User: Which surface of bis(5'-nucleosyl)-tetraphosphatase [asymmetrical] does this 86-residue minibinder cover?

Target: MSNRLASGIILFRKVLGSIEYLLLQTSYGINHWTPPKGHLDDGEDFLTAAIRETREEAGLEFNEDYALLSNECTVESNYVIDDKIPKRVVYWIAEMKNADREIKLSDEHIKYGWFRLNDACDIVQYEEMKKVLIKADAFIINRIKH

Starting binder: PPSPPERRRQRRARVRRRLRKILFALGQAVERGDAEGLLSPRQQGIQQRPAMIEAGFPPELADAFERALEAGDWERAIRLLEDILQ

Backbone model:
């Protein structure tokens, strides 16, 4: 039994004392909203894939456009495809260096938005994604306030 | 010229674009109850298995998608394809 592996980056910005999360809406299916993410290539580690997918899907460059809040802190989404194939998505958490930075979508997505936690949780269709965002928000608040 | 990893990603991107078109056609045909509209995306989807494997999609997902199409299990084929693309 092989796992389906993906990774991404939960990007946040601070605007007028509020934390907002970047979500992208897919151009296919039921048009799910998620952070930038995608599947690992052969031999690729999770962080490398997360950085690559963020560049491909949002046009954002590691260190130039955002910085990881912590190299070691991740949040995960786990579920099962077709009742047989486990899927694991690992997200890093990163702060935008410029809150006004334009997001440059690929043809995999039709639009994007910046959402406060409650709005982000309302717009994502998967309960696992909602759990991931809540955990990321708790981590961010703890690290920023301390 | 593109490096070997870039060529693999380009191949995957082309397959993903074809799969997105197939997903749209299946979804529209199912929504409309259009049995004739299922014929082309069914055949196209079945034909994609070799390209999917070469582009690095998991064989077990490609196989499940193909079998769902062959069986006319359109709802499962759609769910599988959404999962493959996500």
């Amino acid at each position: 039994m092989s796992n389906r592996l993906a990774s991404g980056i939960i990007l946040f910005r601070k605007v007028l004392g509020s934390i907002e999360y970047l979500l992208l809406q897919t151009s296919y299916g039921i048009n799910h909203w998620t952070p930038p993410k995608g599947h690992l290539d052969d031999g690729e580690d999770f962080l490398t894939a997360a950085i690559r997918e963020t560049r491909e899907e949002a046009g954002l460059e590691f260190n130039e456009d955002y910085a990881l809040l912590s190299n070691e802190c991740t949040v995960e989404s786990n579920y099962v495809i077709d009742d047989k194939i486990p899927k694991r998505v690992v997200y890093w958490i990163a702060e935008m260096k410029n809150a006004d930075r334009e997001i440059k979508l690929s043809d995999e997505h039709i639009k994007y938005g910046w959402f406060r936690l409650n709005d982000a949780c309302d717009i994502v269709q998967y309960e696992e994604m909602k759990k991931v965002l809540i955990k990321a928000d708790a981590f961010i608040i703890n690290r920023i306030k301390h | 010229p593109p490096s070997p990893p870039e060529r693999r990603r380009q191949r995957r991107a082309r397959v993903r674009r074809r799969l997105r078109k197939i997903l749209f056609a299946l979804g529209q045909a199912v929504e409309r109850g259009d049995a004739e509209g299922l014929l082309s995306p069914r055949q196209q989807g079945i034909q994609q298995r070799p390209a999917m494997i070469e582009a690095g999609f998991p064989p077990e997902l490609a196989d499940a998608f193909e079998r769902a199409l062959e069986a006319g299990d359109w709802e499962r084929a759609i769910r599988l394809l959404e999962d493959i693309l996500q």

Advisor: It covers a patch of strands and loops. The binder's first helix lays arginines against target Asp41, Asp107 and Glu108. Its third helix meets target Arg4 and Ile85, while its fourth helix and tail reach target Tyr28, Gly29, His32, Ile81 and Tyr126. Every structure and binding effect here is computed, not measured.

User: What does Q47K do?

Advisor: Binder Gln47, in the second helix, has no lasting contact with the target. The predicted effect is neutral. Lysine finds no partner either, which probably explains this, and the starting design remains the parent on which changes are made.

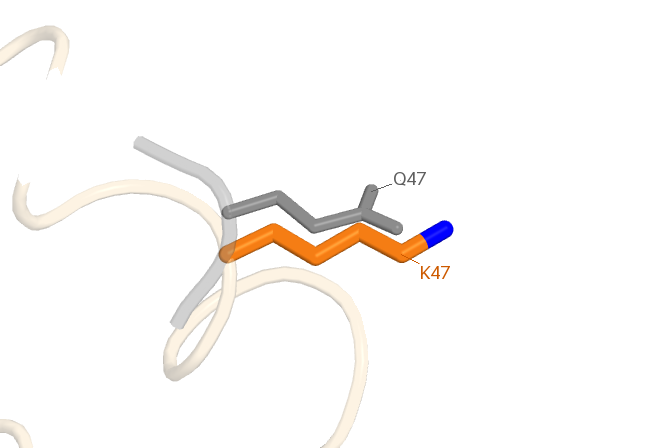
Q47K has no target residue near enough to draw; close-ups show the old side chain in gray, the new in orange and target residues in blue. Each close-up shows one of several predicted models, with close polar atoms joined by dashes; the discussion ignores those that don't recur across predictions.

User: And P58Y?

Advisor: Pro58 sits in a binder loop against target Arg4. The change is expected to enhance affinity, and this design becomes the parent. Tyr58 lies against target Asn3, Arg4 and Ile85, so its larger ring plausibly covers surface that proline cannot reach. Other contacts shift too: binder Glu82 gains a hydrogen bond to the backbone of target Ile30.

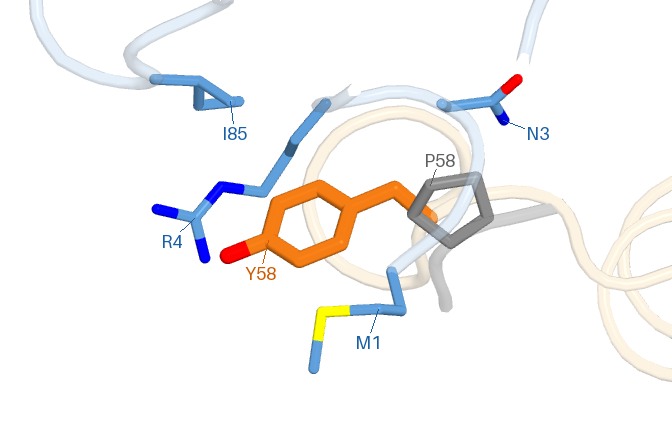
P58Y is shown with target Met1, Asn3, Arg4 and Ile85.

User: What about L61E+E82D+D83E?

Advisor: In the binder's third helix, Leu61 touches target Ile81 and Ile85. In the fourth, Glu82 meets target Gly29 and the Ile30 backbone, and Asp83 rests on target Ile81. The modelled interface improves, and all three changes carry forward.

Binder Glu61 forms a salt bridge with target Arg4 while still touching Ile85. Binder Asp82 keeps the glutamate's contacts, and the longer Glu83 hydrogen-bonds to target Tyr79 and Tyr126. Charge pairing and extra reach are both plausible reasons, but their contributions cannot be separated.

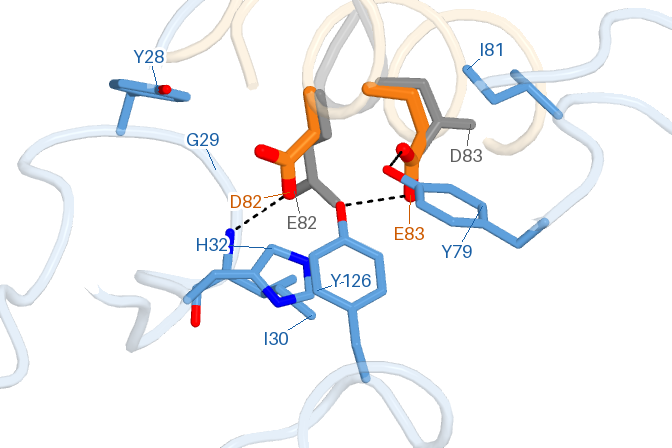
D83E and E82D are shown with target Gly29, Ile30, Tyr79, Ile81 and Tyr126.

User: How does R16H+Y58E+E83Y fare?

Advisor: Binder Arg16, in the first helix, pairs with target Glu108. Tyr58 touches target Asn3 and Arg4, and Glu83 bonds to target Tyr79 and Tyr126. The predicted effect is strongly negative, so the parent stays. The binder cannot be placed reliably, leaving no new contacts to interpret and no single change to blame.

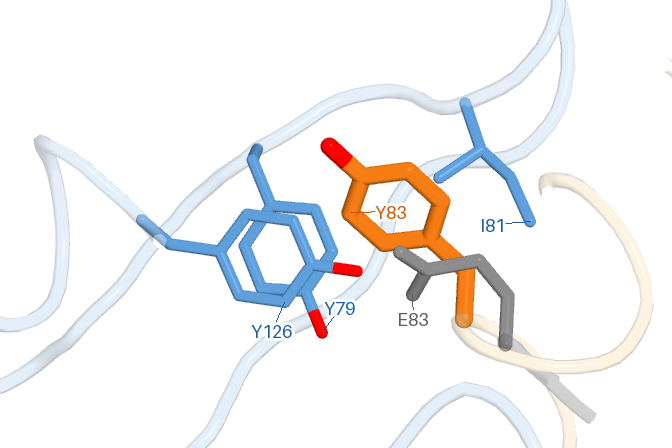
E83Y is shown with target Tyr79, Ile81 and Tyr126.

User: What happens with D82A in the binder?

Advisor: Binder Asp82 lies against target Gly29 and hydrogen-bonds to the Ile30 backbone. This change is expected to reduce affinity sharply and is dropped. Alanine only grazes target Tyr28. A carboxylate can accept a hydrogen bond from a backbone amide and a methyl group cannot, which may be why both aspartate and glutamate engage this loop.

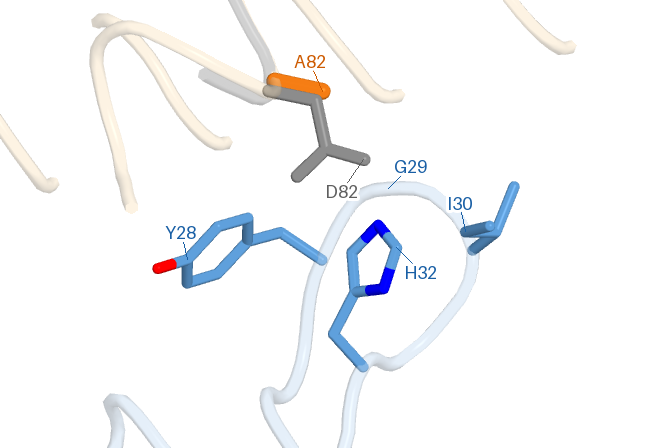
D82A is shown with target Tyr28, Gly29, Ile30 and His32.

User: And R12Y+R16Q+E61Y?

Advisor: In the parent, Arg12 hydrogen-bonds to target His39, while Arg16 and Glu61 form salt bridges with target Glu108 and Arg4, respectively. The modelled interface deteriorates badly, and the parent stands. No trustworthy bound arrangement emerges. Removing the charge pairs is a possible cause, though no change is isolated.

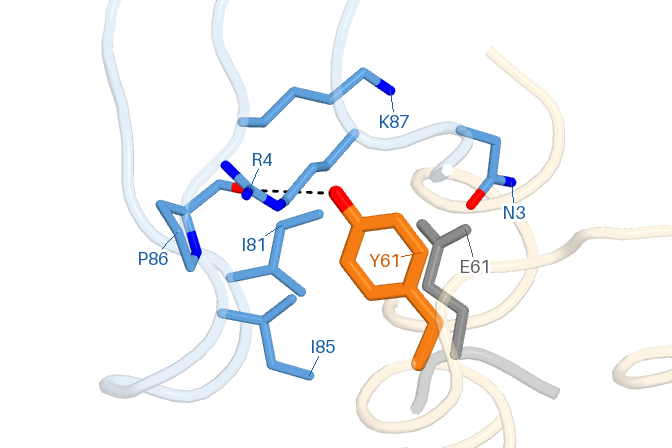
E61Y is shown with target Asn3, Arg4, Ile81, Ile85, Pro86 and Lys87.

User: What does R20K do?

Advisor: Arg20, in the binder's first helix, rests on target Tyr28 and pairs with Asp107 and Glu108. Lysine is expected to hurt, so arginine stays. Lys20 keeps the same partners, so its contacts do not explain the loss. Elsewhere, binder Arg12 comes near the like-charged target Arg4, which might contribute.

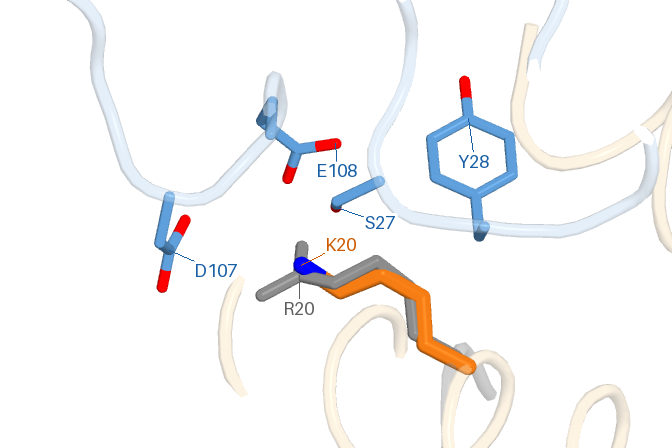
R20K is shown with target Ser27, Tyr28, Asp107 and Glu108.

User: How about A13Q?

Advisor: Ala13, in the same binder helix, makes no persistent target contact. Predicted affinity is essentially unchanged, and the parent is kept. Glutamine just brushes target Glu108, apparently too lightly to matter.

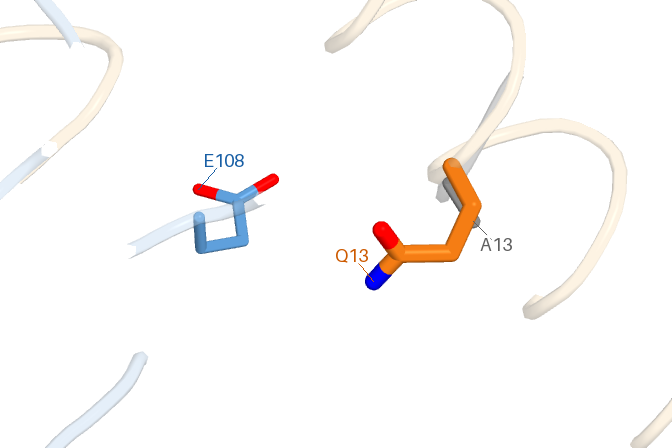
A13Q is shown with target Glu108.

User: And Y58S?

Advisor: Binder Tyr58 lies against target Asn3 and Arg4. Serine is expected to hurt greatly and is not adopted. The binder's position becomes uncertain. Since serine also offers a hydroxyl, the result suggests that tyrosine's value lies in its ring and reach, consistent with its advantage over proline.

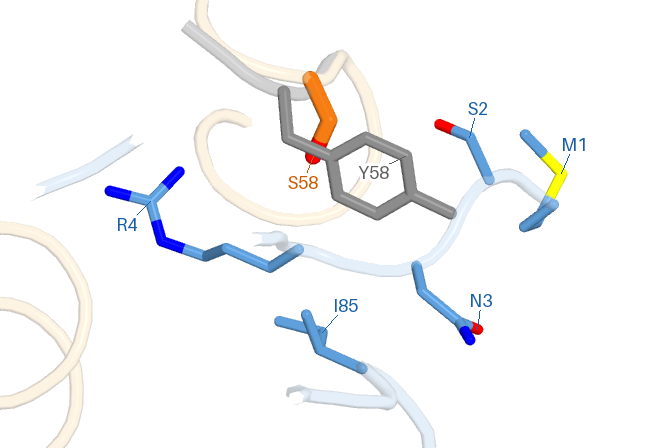
Y58S is shown with target Met1, Ser2, Asn3, Arg4 and Ile85.

User: What comes of A13Q+L23Q+E66L?

Advisor: Binder Ala13 and third-helix Glu66 have no stable target partners, while first-helix Leu23 sits against target Tyr28 and Gly29. The predicted effect is very negative, leaving the parent in place.

Gln13 and Leu66 remain unengaged. Gln23 hydrogen-bonds to the target Gly29 backbone, while binder Asp82 loses its bond to target Ile30. With A13Q neutral alone, L23Q is the likeliest cause, although an effect of E66L cannot be excluded.

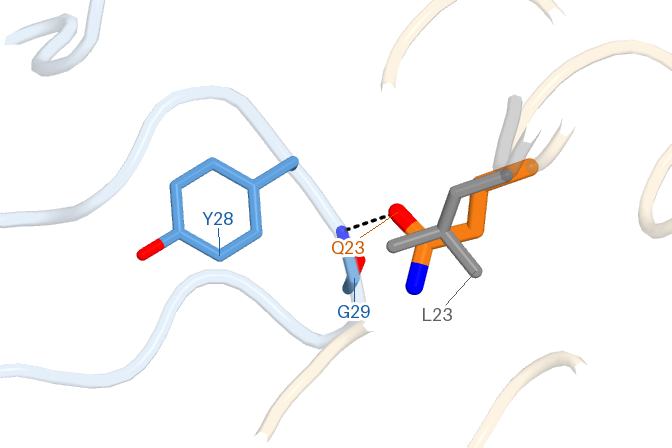
L23Q is shown with target Tyr28 and Gly29.

User: What about Y58N+L80N+Q86I?

Advisor: Binder Tyr58 touches target Asn3 and Arg4, and fourth-helix Leu80 touches target Asp82. The binder's terminal Gln86 rests on target His32 and makes a backbone hydrogen bond with Lys37. Together the changes are expected to reduce affinity greatly, and none is kept.

Asn58 bonds to target Ser2, Asn80 still meets target Asp82, and Ile86 adds contacts with target Tyr28, Thr34 and Tyr126. However, binder Asp82 leaves target Gly29 and Ile30 for His32, and Glu83 loses its bond to target Tyr79. These losses and the missing ring probably outweigh the gains.

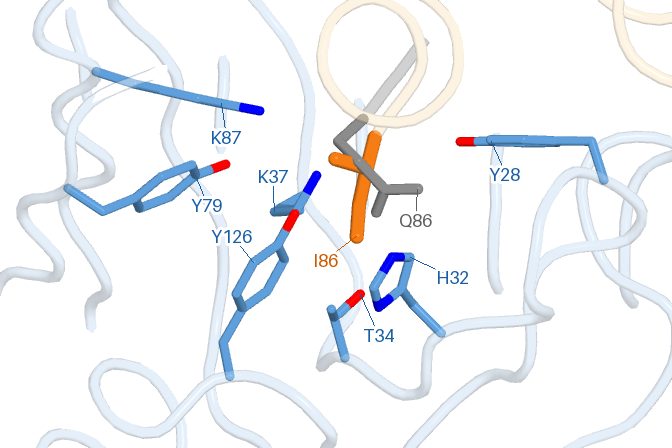
Q86I is shown with target Tyr28, His32, Thr34, Lys37 and Tyr126.

User: How does P5K+L23W+E61L turn out?

Advisor: Pro5, early in the binder's first helix, has no regular target contact. Leu23 touches target Tyr28 and Gly29, and Glu61 touches target Ile85 and pairs with Arg4. The modelled interface deteriorates severely, so the parent is retained.

Lys5 finds no partner, and Trp23 keeps leucine's neighbours. Leu61 touches target Arg4, Ile81 and Ile85 but cannot form a salt bridge, and binder Asp82 again loses its bond to target Ile30. The lost charge pair, tryptophan's bulk beside the loop, or both may be responsible.

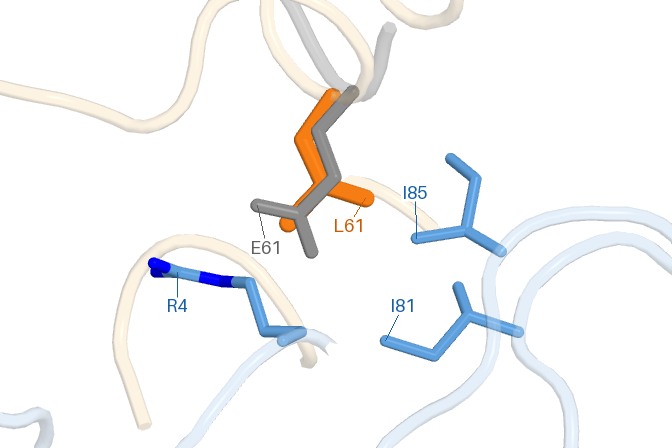
E61L is shown with target Arg4, Ile81 and Ile85.

User: And L23H alone?

Advisor: Binder Leu23 presents a nonpolar surface to target Tyr28 and Gly29. Histidine has a large negative predicted effect, so leucine stays. His23 keeps those contacts and hydrogen-bonds to the Gly29 backbone, but the bond from binder Asp82 to target Ile30 disappears. The designs carrying glutamine or tryptophan here share that loss, suggesting that leucine fits this loop without disturbing the neighbouring bond.

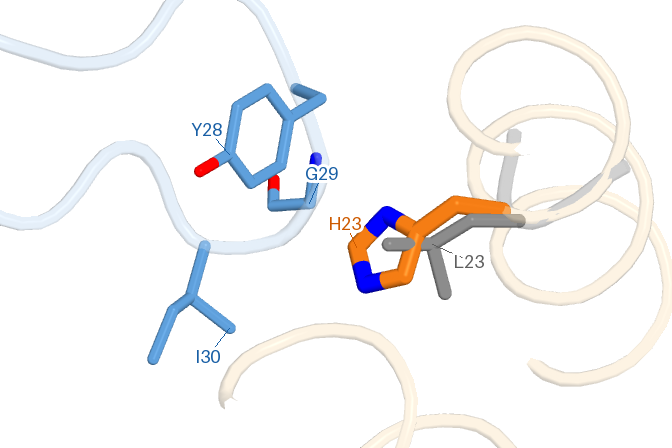
L23H is shown with target Tyr28, Gly29 and Ile30.

User: What does E60D+D82G+E83D do?

Advisor: Glu60, in the binder's third helix, skims target Ile85. Binder Asp82 holds target Gly29 and Ile30, and Glu83 meets target Tyr79, Ile81 and Tyr126. The combination is expected to hurt badly and is set aside.

Asp60 still skims target Ile85, Gly82 hardly reaches target Tyr28, and Asp83 bonds to target Tyr126 but no longer to Tyr79. Given D82A, losing the carboxylate at binder position 82 could suffice, though the shorter reach at 83 may add to it.

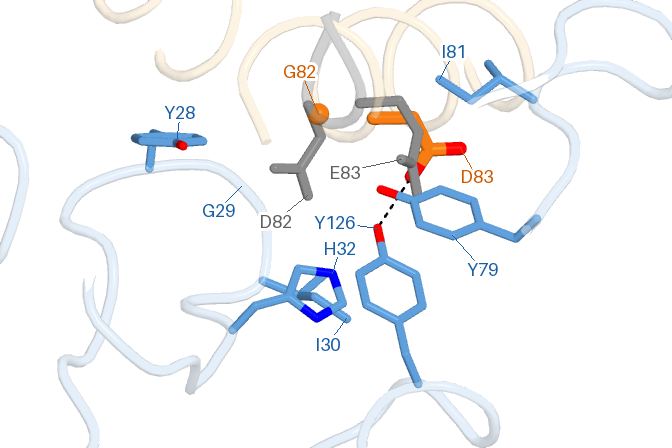
E83D and D82G are shown with target Tyr28, Gly29, Ile30, Tyr79, Ile81 and Tyr126.

User: How about A64L?

Advisor: Ala64, in the binder's third helix, makes only glancing contact with target Asp82. The change is expected to help, and this design becomes the parent. Leu64 settles against target Lys84 and Ile85, probably adding hydrophobic contact with the isoleucine and the lysine's hydrocarbon stem.

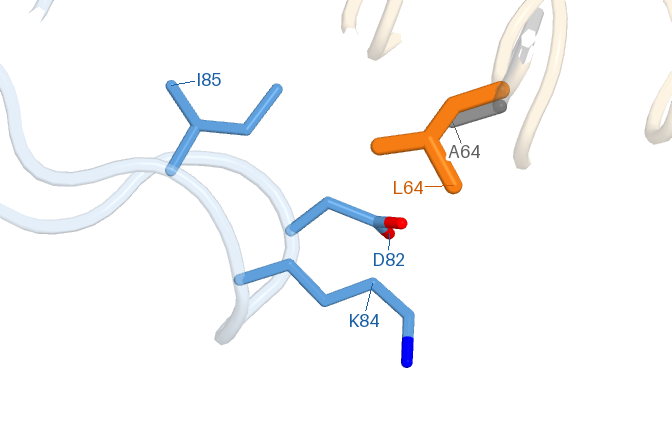
A64L is shown with target Asp82, Lys84 and Ile85.

User: And R16V?

Advisor: Binder Arg16 forms a salt bridge with target Glu108. Valine is expected to reduce affinity steeply and is not kept. There is no dependable model of this complex, but a short, uncharged side chain cannot replace that bridge. The earlier designs carrying histidine or glutamine here fit this reading, though they include other changes.

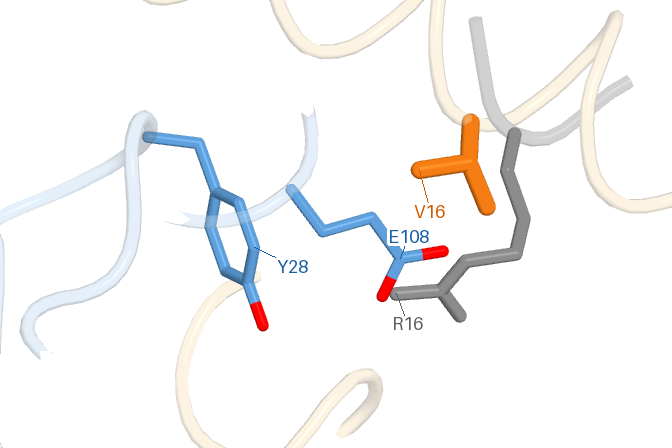
R16V is shown with target Tyr28 and Glu108.

User: Which design is best overall?

Advisor: The one carrying P58Y+L61E+A64L+E82D+D83E. Its interface is modelled with confidence and is predicted to be far better than the starting one.

Final binder: PPSPPERRRQRRARVRRRLRKILFALGQAVERGDAEGLLSPRQQGIQQRPAMIEAGFYPEEADLFERALEAGDWERAIRLLDEILQ

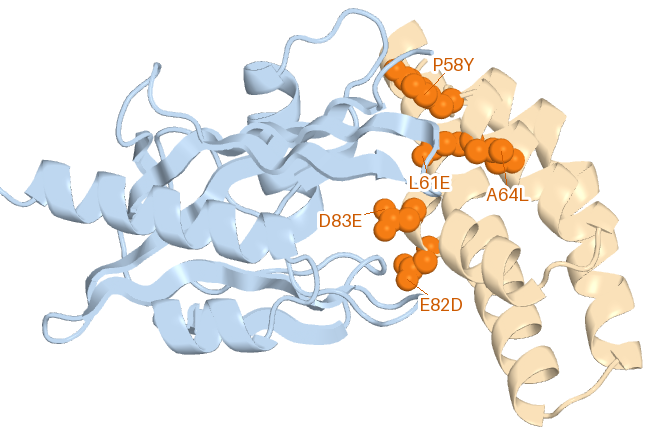
The final complex has the target in pale blue, the binder in pale orange and side chains that differ from the start as orange spheres.

User: What does this target want from a binder?

Advisor: The predictions favor arginines at binder positions 16 and 20, facing the target's acidic Asp107 and Glu108 loop. Against target Tyr28 to Ile30, they favor leucine at binder position 23 and a carboxylate at 82 that bonds to the backbone. They also favor an aromatic ring at binder position 58, over target Asn3 and Arg4, and leucine at 64, against target Lys84 and Ile85. Binder glutamates at 61 and 83 appear to suit target Arg4 and the Tyr79 and Tyr126 pair, respectively, although that evidence comes only from combined changes.

The predictions argue against removing the charge at binder position 16, substituting lysine at 20, shrinking 58, stripping the carboxylate from 82, or putting polar or bulky residues at 23. A new hydrogen bond need not help when an existing one is lost, and the single changes at binder positions 13 and 47, which scarcely engage the target, offer no predicted gain.